Student: The target is a DUF493 domain-containing protein.
Its sequence is: MNNIKSFKNTLDQEYNFPCEYSFKFIVKNDFKEDVISLLPKAKKNIKISKKGKYVSITLSSIMKNADEIVYIYDEAAKINSIISL
The starting nanobody is: EVQLLESGGGEVQPGGSLRLSCAASGFIFVSNSMSWYRQAPGKQREWVSTINPGVRTKYAESVKGRFTISRDNAKNTLYLQMSSLRAEDTAVYYCAKILDDVEEIVDEFSGFYYWGQGTLVTVKP

Predicted starting complex, target first:
């Protein structure tokens, strides 16, 4: 966890906020709604694996600053089924 | 073009330590998960560790408590700090980036990555 400050600093260097940012997650299909709930009004691109076990979810939204992005990743980390991407 | 270049491999005695590095380019590093995999002679490539955007980490059971994955987003570099090394850790270690678009099966995670050329770690008996 000790790299959050470094993460925020890098986001500030890479992006001119406010700007569109895309969050990408791969989860088990049963947890699709939990991921969508992270940003309910975001533009969504959802692709289901060939056998239906996993979904790839891209949530795109205008982010006002790096703190908003960090918040979404922190909330996403609480979703047990977010498997290594 | 995505490019991943591993370094830091070498020979060590059991109980020793090594730090692997992976220089990354061709994509926005900070917004991408990064993984380490390894392949021992005659065996299939196996997952070692992943660090997500936002710096959460996951580890294979065989390396928990001994290996630490980290990243330096300013240098576009992924690291694997390996401690308490054992003979069974001998392998070529690969840096991996998940594909940007997942359009097919994800039941086997190893099949959905861009890969580096690898760096050899040898733990002498």
């Amino acid at each position: 966890m000790n790299n959050i400050k470094s993460f925020k600093n890098t986001l500030d260097q890479e992006y001119n906020f406010p700007c569109e940012y895309s969050f990408k997650f791969i989860v088990k299909n049963d947890f699709k709604e939990d991921v969508i709930s992270l940003l309910p009004k975001a533009k969504k691109n959802i692709k289901i694996s060939k056998k239906g076990k996993y979904v790839s979810i891209t949530l795109s939204s205008i982010m006002k600053n790096a703190d908003e992005i960090v918040y979404i990743y922190d909330e996403a980390a609480k979703i047990n089924s977010i498997i290594s991407l | 073009e995505v490019q991943l270049l591993e370094s830091g491999g070498g020979e060590v005695q059991p109980g020793g330590s090594l730090r692997l590095s992976c220089a990354a380019s061709g994509f926005i590093f900070v917004s991408n998960s990064m993984s380490w995999y390894r392949q021992a002679p005659g065996k299939q490539r196996e997952w070692v560790s992943t660090i997500n955007p936002g710096v959460r980490t996951k580890y294979a059971e065989s390396v928990k408590g001994r290996f630490t994955i980290s990243r330096d987003n300013a240098k576009n570099t992924l690291y694997l700090q390996m401690s308490s090394l054992r003979a069974e850790d001998t392998a070529v270690y690969y840096c991996a980036k998940i594909l940007d678009d997942v359009e097919e099966i994800v039941d086997e995670f190893s099949g959905f990555y861009y890969w580096g050329q690898g760096t050899l770690v040898t733990v002498k008996p």

Tutor: All structures and binding outcomes here are computed predictions, not measurements.

Student: Would P53I+K58F hurt how this binder sticks to the target?

Tutor: Yes, it's predicted to hurt. The binder's Pro53 rests against target Tyr73, while its Lys58 grazes target Ile82. The mutant cannot be placed reliably, so contacts don't reveal which mutation matters. The start remains the working design.

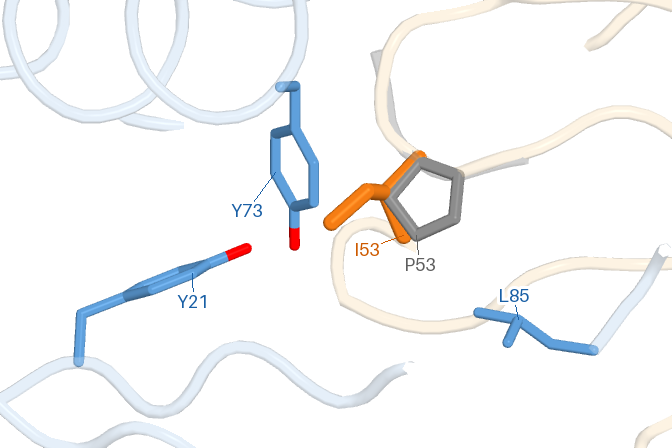
P53I, overlaid on the earlier pose, with the old side chain gray, the new one orange, and target Tyr21, Tyr73 and Leu85 blue. In every panel, a dashed line is a polar contact in that particular model; the discussion ignores those that don't recur across predictions.

Student: Does G54I give better affinity than the working design has?

Tutor: Yes, better predicted affinity. Gly54, in the binder's CDR2 loop, only brushes the target, whereas isoleucine sits against target Phe7, Val70, Tyr73 and Asp74. Its nonpolar side chain probably fills space along these helices that glycine leaves empty. Elsewhere, binder Asp107 gains a salt bridge to target Lys50, while binder Glu103 loses one to target Lys47. G54I is carried forward.

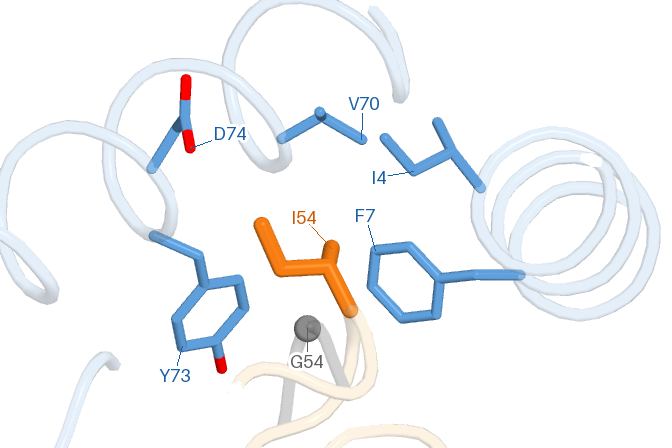
G54I with target Ile4, Phe7, Val70, Tyr73 and Asp74.

Student: Does N52M+F112E make a better or a worse binder?

Tutor: Neither; it should stay comparable, as modelled. Binder Asn52 leans on target Leu85, but methionine only skims target residues 82 to 84. Binder Phe112 covers a patch including target Ile26, Tyr54 and Val55, while glutamate finds no lasting contact. The pose shifts and binder Ile28 meets target Tyr15, which may compensate. Neither mutation is kept.

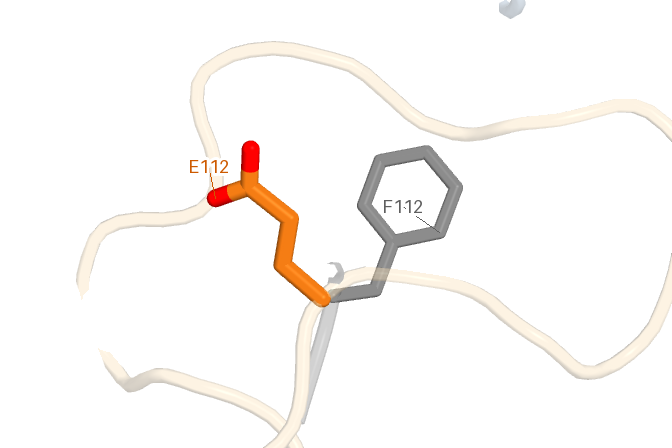
F112E, with the old binder overlaid on the new pose and no target residue near enough to draw.

Student: Say whether L99I+V106I hurts or helps binding.

Tutor: It's expected to hurt, so the pair is dropped. Binder residue 99 grazes target Lys24 either way. Binder Val106 shares a backbone hydrogen bond with target Lys50, which disappears with isoleucine. Perhaps the extra bulk holds the two backbones apart, though that mutation isn't tested alone.

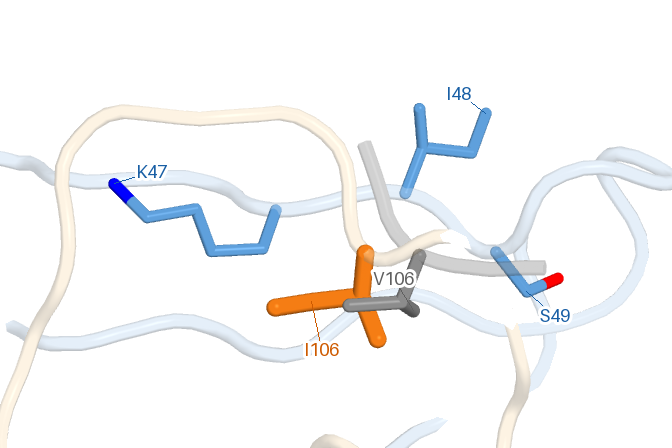
V106I with target Lys47, Ile48 and Ser49.

Student: Does S31V+D107F weaken or strengthen the grip?

Tutor: It greatly weakens the predicted grip and is discarded. Binder Ser31 hydrogen-bonds to target Tyr15 and touches Tyr21, while binder Asp107 pairs with target Lys50. The mutant has no dependable pose. Removing both the hydroxyl and the charge may contribute, but their effects can't be separated.

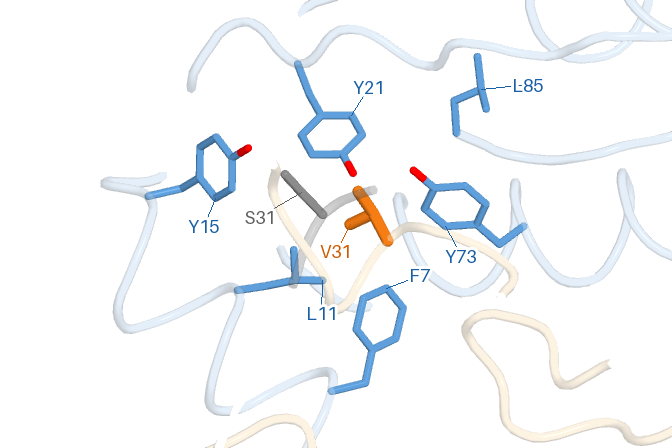
S31V with target Phe7, Leu11, Tyr15, Tyr21, Tyr73 and Leu85.

Student: Would P53F+R56I hurt binding?

Tutor: Yes, it's predicted to hurt badly, so the working design stands. Binder Pro53 nestles against target Phe7 and Tyr73, and binder Arg56 against target Ala77. No convincing placement emerges for the mutant. Compact, rigid proline may suit this spot better than a large ring, although losing arginine could also matter.

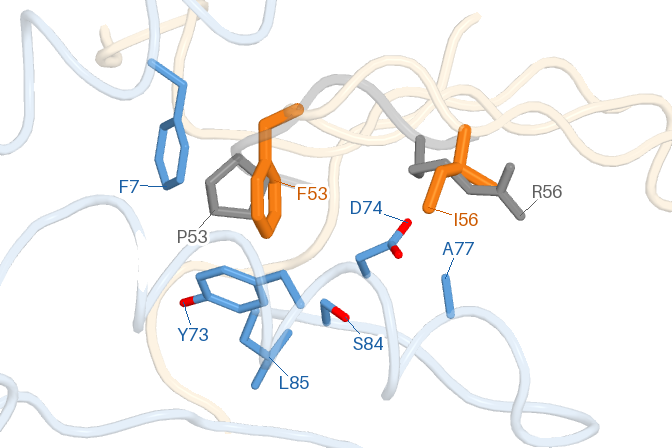
P53F+R56I with target Phe7, Tyr73, Asp74 and Ala77.

Student: Does V102D+F109V improve affinity?

Tutor: No, computed affinity is about equal, and neither is adopted. Binder residue 102 stays at the fringe, near target Lys47. Valine at 109 keeps phenylalanine's contact with target Tyr54 but loses Ile83. The binder's Asp107 salt bridge also goes, suggesting it is dispensable.

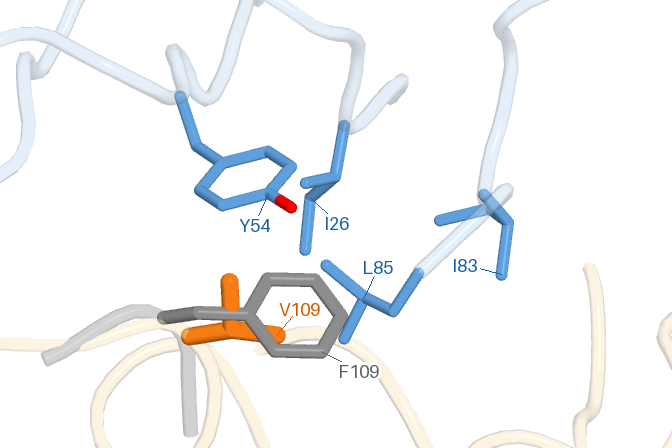
F109V with target Ile26, Tyr54, Ile83 and Leu85.

Student: Is the binder better or worse with K58L?

Tutor: Worse, by the prediction, so lysine stays. Both side chains reach target Leu85, but only lysine hydrogen-bonds to the backbone of target Ile79. Leucine's side chain has no donor for that bond, which likely explains the loss.

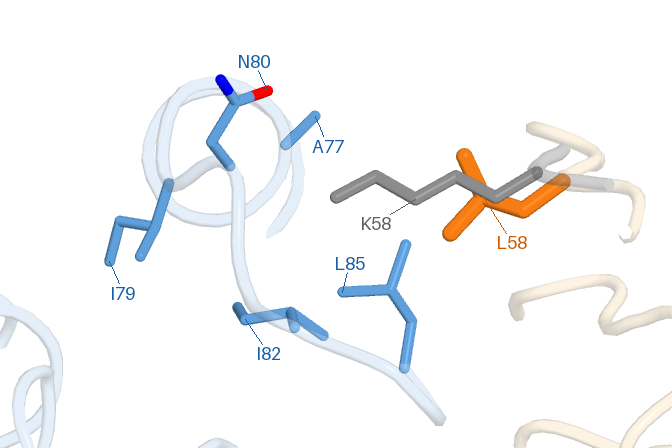
K58L with target Ala77, Ile79, Asn80, Ile82 and Leu85.

Student: Tell me whether F109W hurts or helps.

Tutor: Neither, as modelled, and it isn't kept. Tryptophan retains the contact with target Tyr54 and gives up Ile83, much as valine does, while binder Lys58 picks up target Ser84. A larger ring seems to offer nothing extra here.

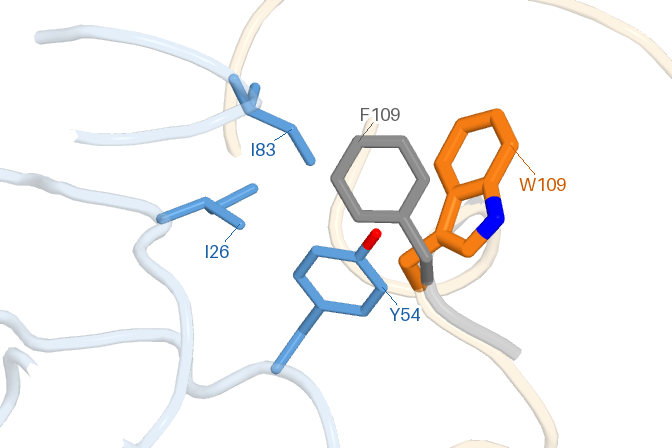
F109W with target Ile26, Tyr54 and Ile83.

Student: Does P53Y+D107K loosen or tighten the grip?

Tutor: It's predicted to loosen it sharply, and both are rejected. Tyrosine replaces the proline lying against target Phe7 and Tyr73, and lysine puts a positive charge where aspartate pairs with target Lys50. Crowding and repulsion are plausible, but there is no trustworthy pose to confirm either.

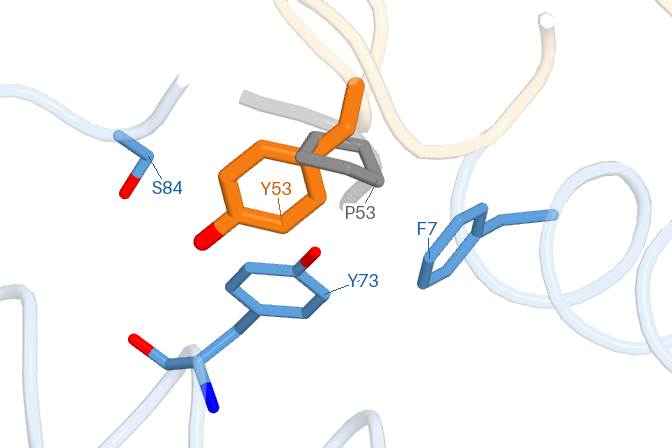
P53Y with target Phe7, Tyr73 and Ser84.

Student: Does E108D+Y113L help or hurt?

Tutor: It's predicted to help, and both join the working design. Binder Glu108 has no stable contact, while the shorter aspartate lightly touches target Ser49 and Tyr54. Leucine at 113 meets target Ile26, as tyrosine does, and binder Phe112 gains target Ile48. CDR3 may settle more snugly, though this mutant can't assign credit.

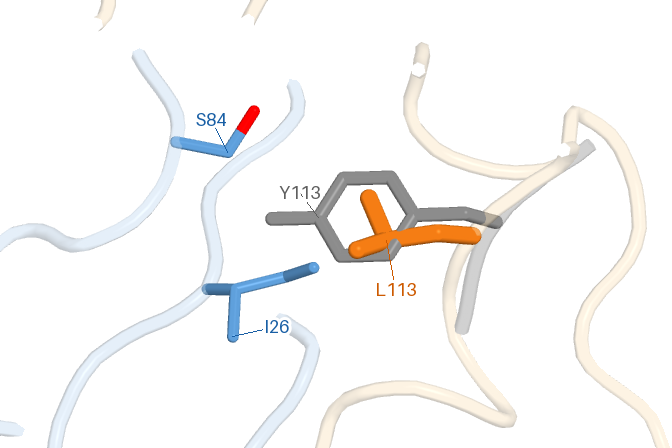
Y113L with target Ile26 and Ser84.

Student: Would V55G+I105E hurt how it sticks?

Tutor: No, it's actually expected to help. Glycine at 55 gives up most of valine's contact with target Asn3. Binder Ile105 has no consistent partner, but glutamate lies against target Lys50. Opposite charges may favor that arrangement, although no salt bridge appears and glycine could contribute too. Both are carried forward.

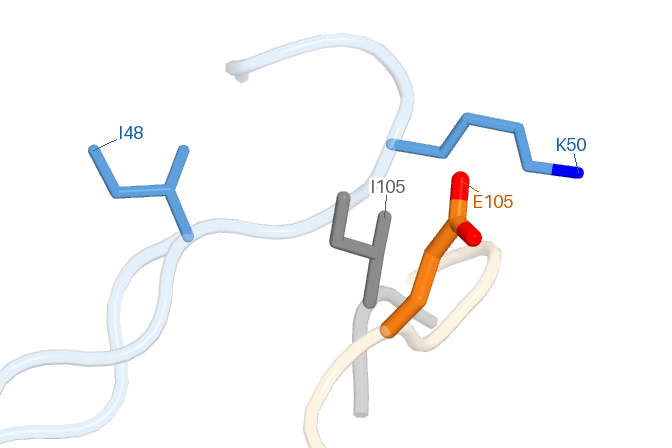
I105E with target Ile48 and Lys50.

Student: Does S31L give better affinity than this working design has?

Tutor: No, about equal predicted affinity, so serine stays. Binder Ser31 now touches target Tyr21 and hydrogen-bonds through its backbone to target Tyr73. Leucine instead reaches target Phe7, Thr10 and Leu11, while binder Asn73 gains a hydrogen bond to target Ser6. It looks like an even trade.

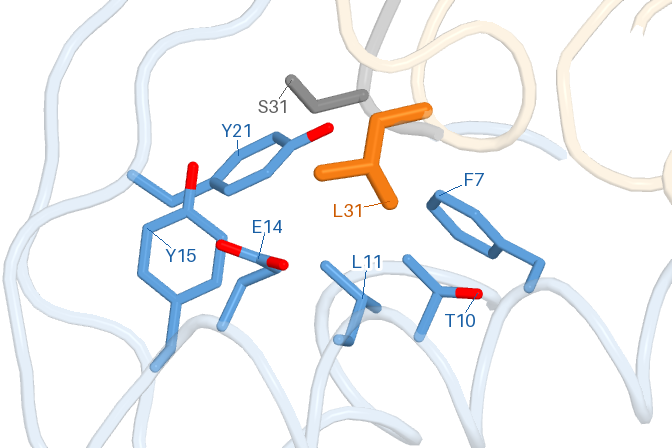
S31L with target Phe7, Thr10, Leu11 and Tyr21.

Student: Does L113Y make it a better or a worse binder?

Tutor: A worse one, as computed, so leucine remains. Either residue contacts target Ile26, but with tyrosine, binder Ser33 loses its packing against target Leu85, and binder Ser35 its hydrogen bond to target Ser84. In this setting, the ring may disturb the fit indirectly.

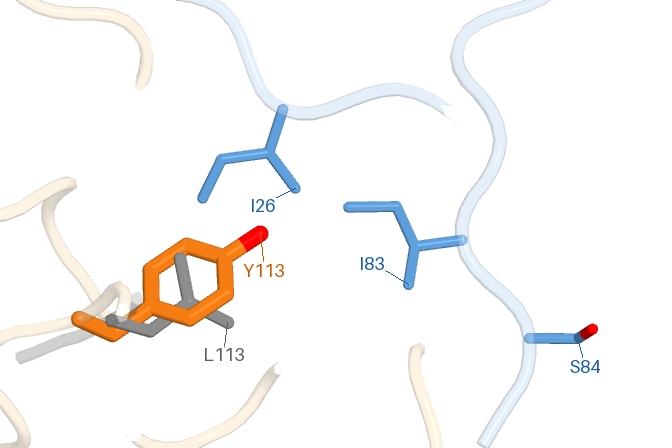
L113Y with target Ile26, Ile83 and Ser84.

Student: Say whether S31L+F109V hurts or helps.

Tutor: Neither, in the prediction, and the working design is unchanged. Binder Leu31 again swaps serine's partners for the target's first helix, and valine at 109 preserves the contact with target Tyr54. Binder residues 107 and 108 gain contacts with target Lys51, perhaps offsetting the lost hydrogen bond from binder Ser35.

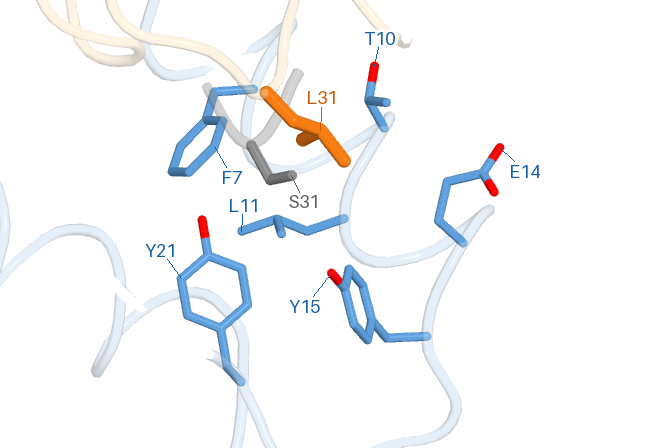
S31L beside target Phe7, Thr10, Leu11, Glu14, Tyr15 and Tyr21.

Student: Does S31L+L113Y weaken or strengthen the grip?

Tutor: Neither; the modelled grip is essentially unchanged, and the pair isn't kept. Binder Leu31 makes the same swap, and residue 113 still meets target Ile26. This time the binder's Ser33 and Ser35 contacts survive, and its Arg71, Asn73 and Asp107 gain new ones. Tyrosine's cost apparently depends on the surrounding sequence.

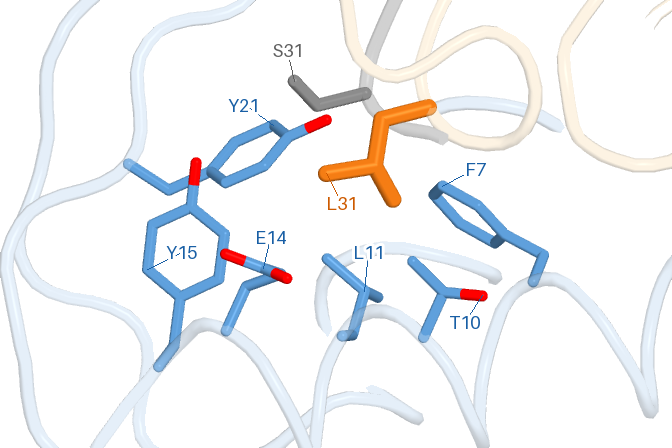
S31L among target Phe7, Thr10, Leu11, Tyr15 and Tyr21.

Student: Does D107M+F109L help or hurt?

Tutor: Neither is expected, so it's set aside. Binder Asp107 now only skims the target's loop, whereas methionine makes backbone hydrogen bonds with target Lys50 and Lys51. Leucine at 109 keeps target Tyr54 and adds Ile26 and Ile83. However, binder Ser33 and Ser35 lose hydrogen bonds to the target's tail, possibly cancelling those gains.

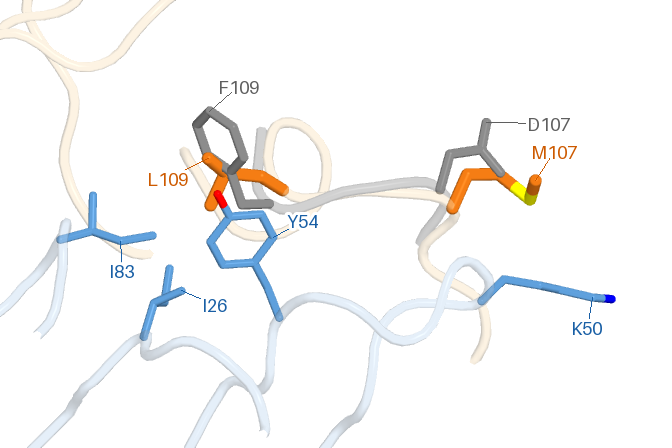
D107M+F109L with target Ile26, Lys50, Tyr54 and Ile83.

Student: Which design ranks best overall?

Tutor: The one carrying G54I+V55G+I105E+E108D+Y113L. It is predicted to bind far better than the start, with a confidently modelled interface.
Its sequence is: EVQLLESGGGEVQPGGSLRLSCAASGFIFVSNSMSWYRQAPGKQREWVSTINPIGRTKYAESVKGRFTISRDNAKNTLYLQMSSLRAEDTAVYYCAKILDDVEEEVDDFSGFLYWGQGTLVTVKP

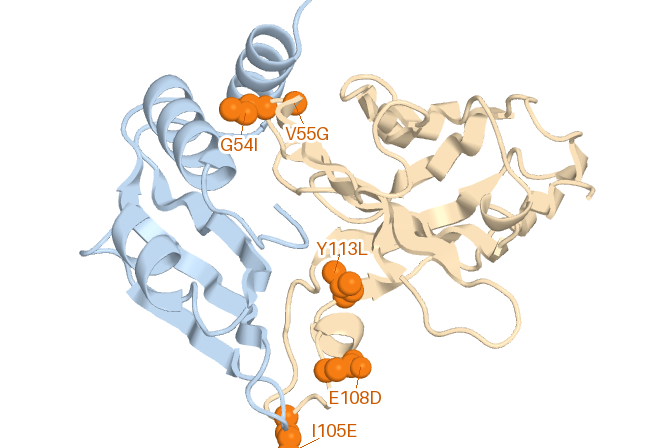
The final complex, with the target pale blue, the binder pale orange and side chains differing from the start as orange spheres.

Student: What does this target want from a binder?

Tutor: The predictions favor nonpolar packing around target Phe7 and Tyr73, supplied by binder Pro53 and Ile54, with binder Arg56 pairing with target Asp74. The target's C-terminal stretch takes hydrogen bonds from binder Ser33, Ser35, Trp47, Thr50 and Lys58, so keep a donor at 58.

On the target's strands, the favored design surrounds Ile26 with the binder's hydrophobic Ile98, Phe112 and Leu113. Beside target Lys50 it places acidic Glu105 and the backbone of Val106. Binder position 109 accepts several hydrophobic sizes, and 31 accepts serine or leucine.

The predictions discourage K58L, L113Y alone, L99I+V106I and S31V+D107F. They also argue against bulky replacements for binder Pro53: every such mutant fares worse, though each carries a second mutation.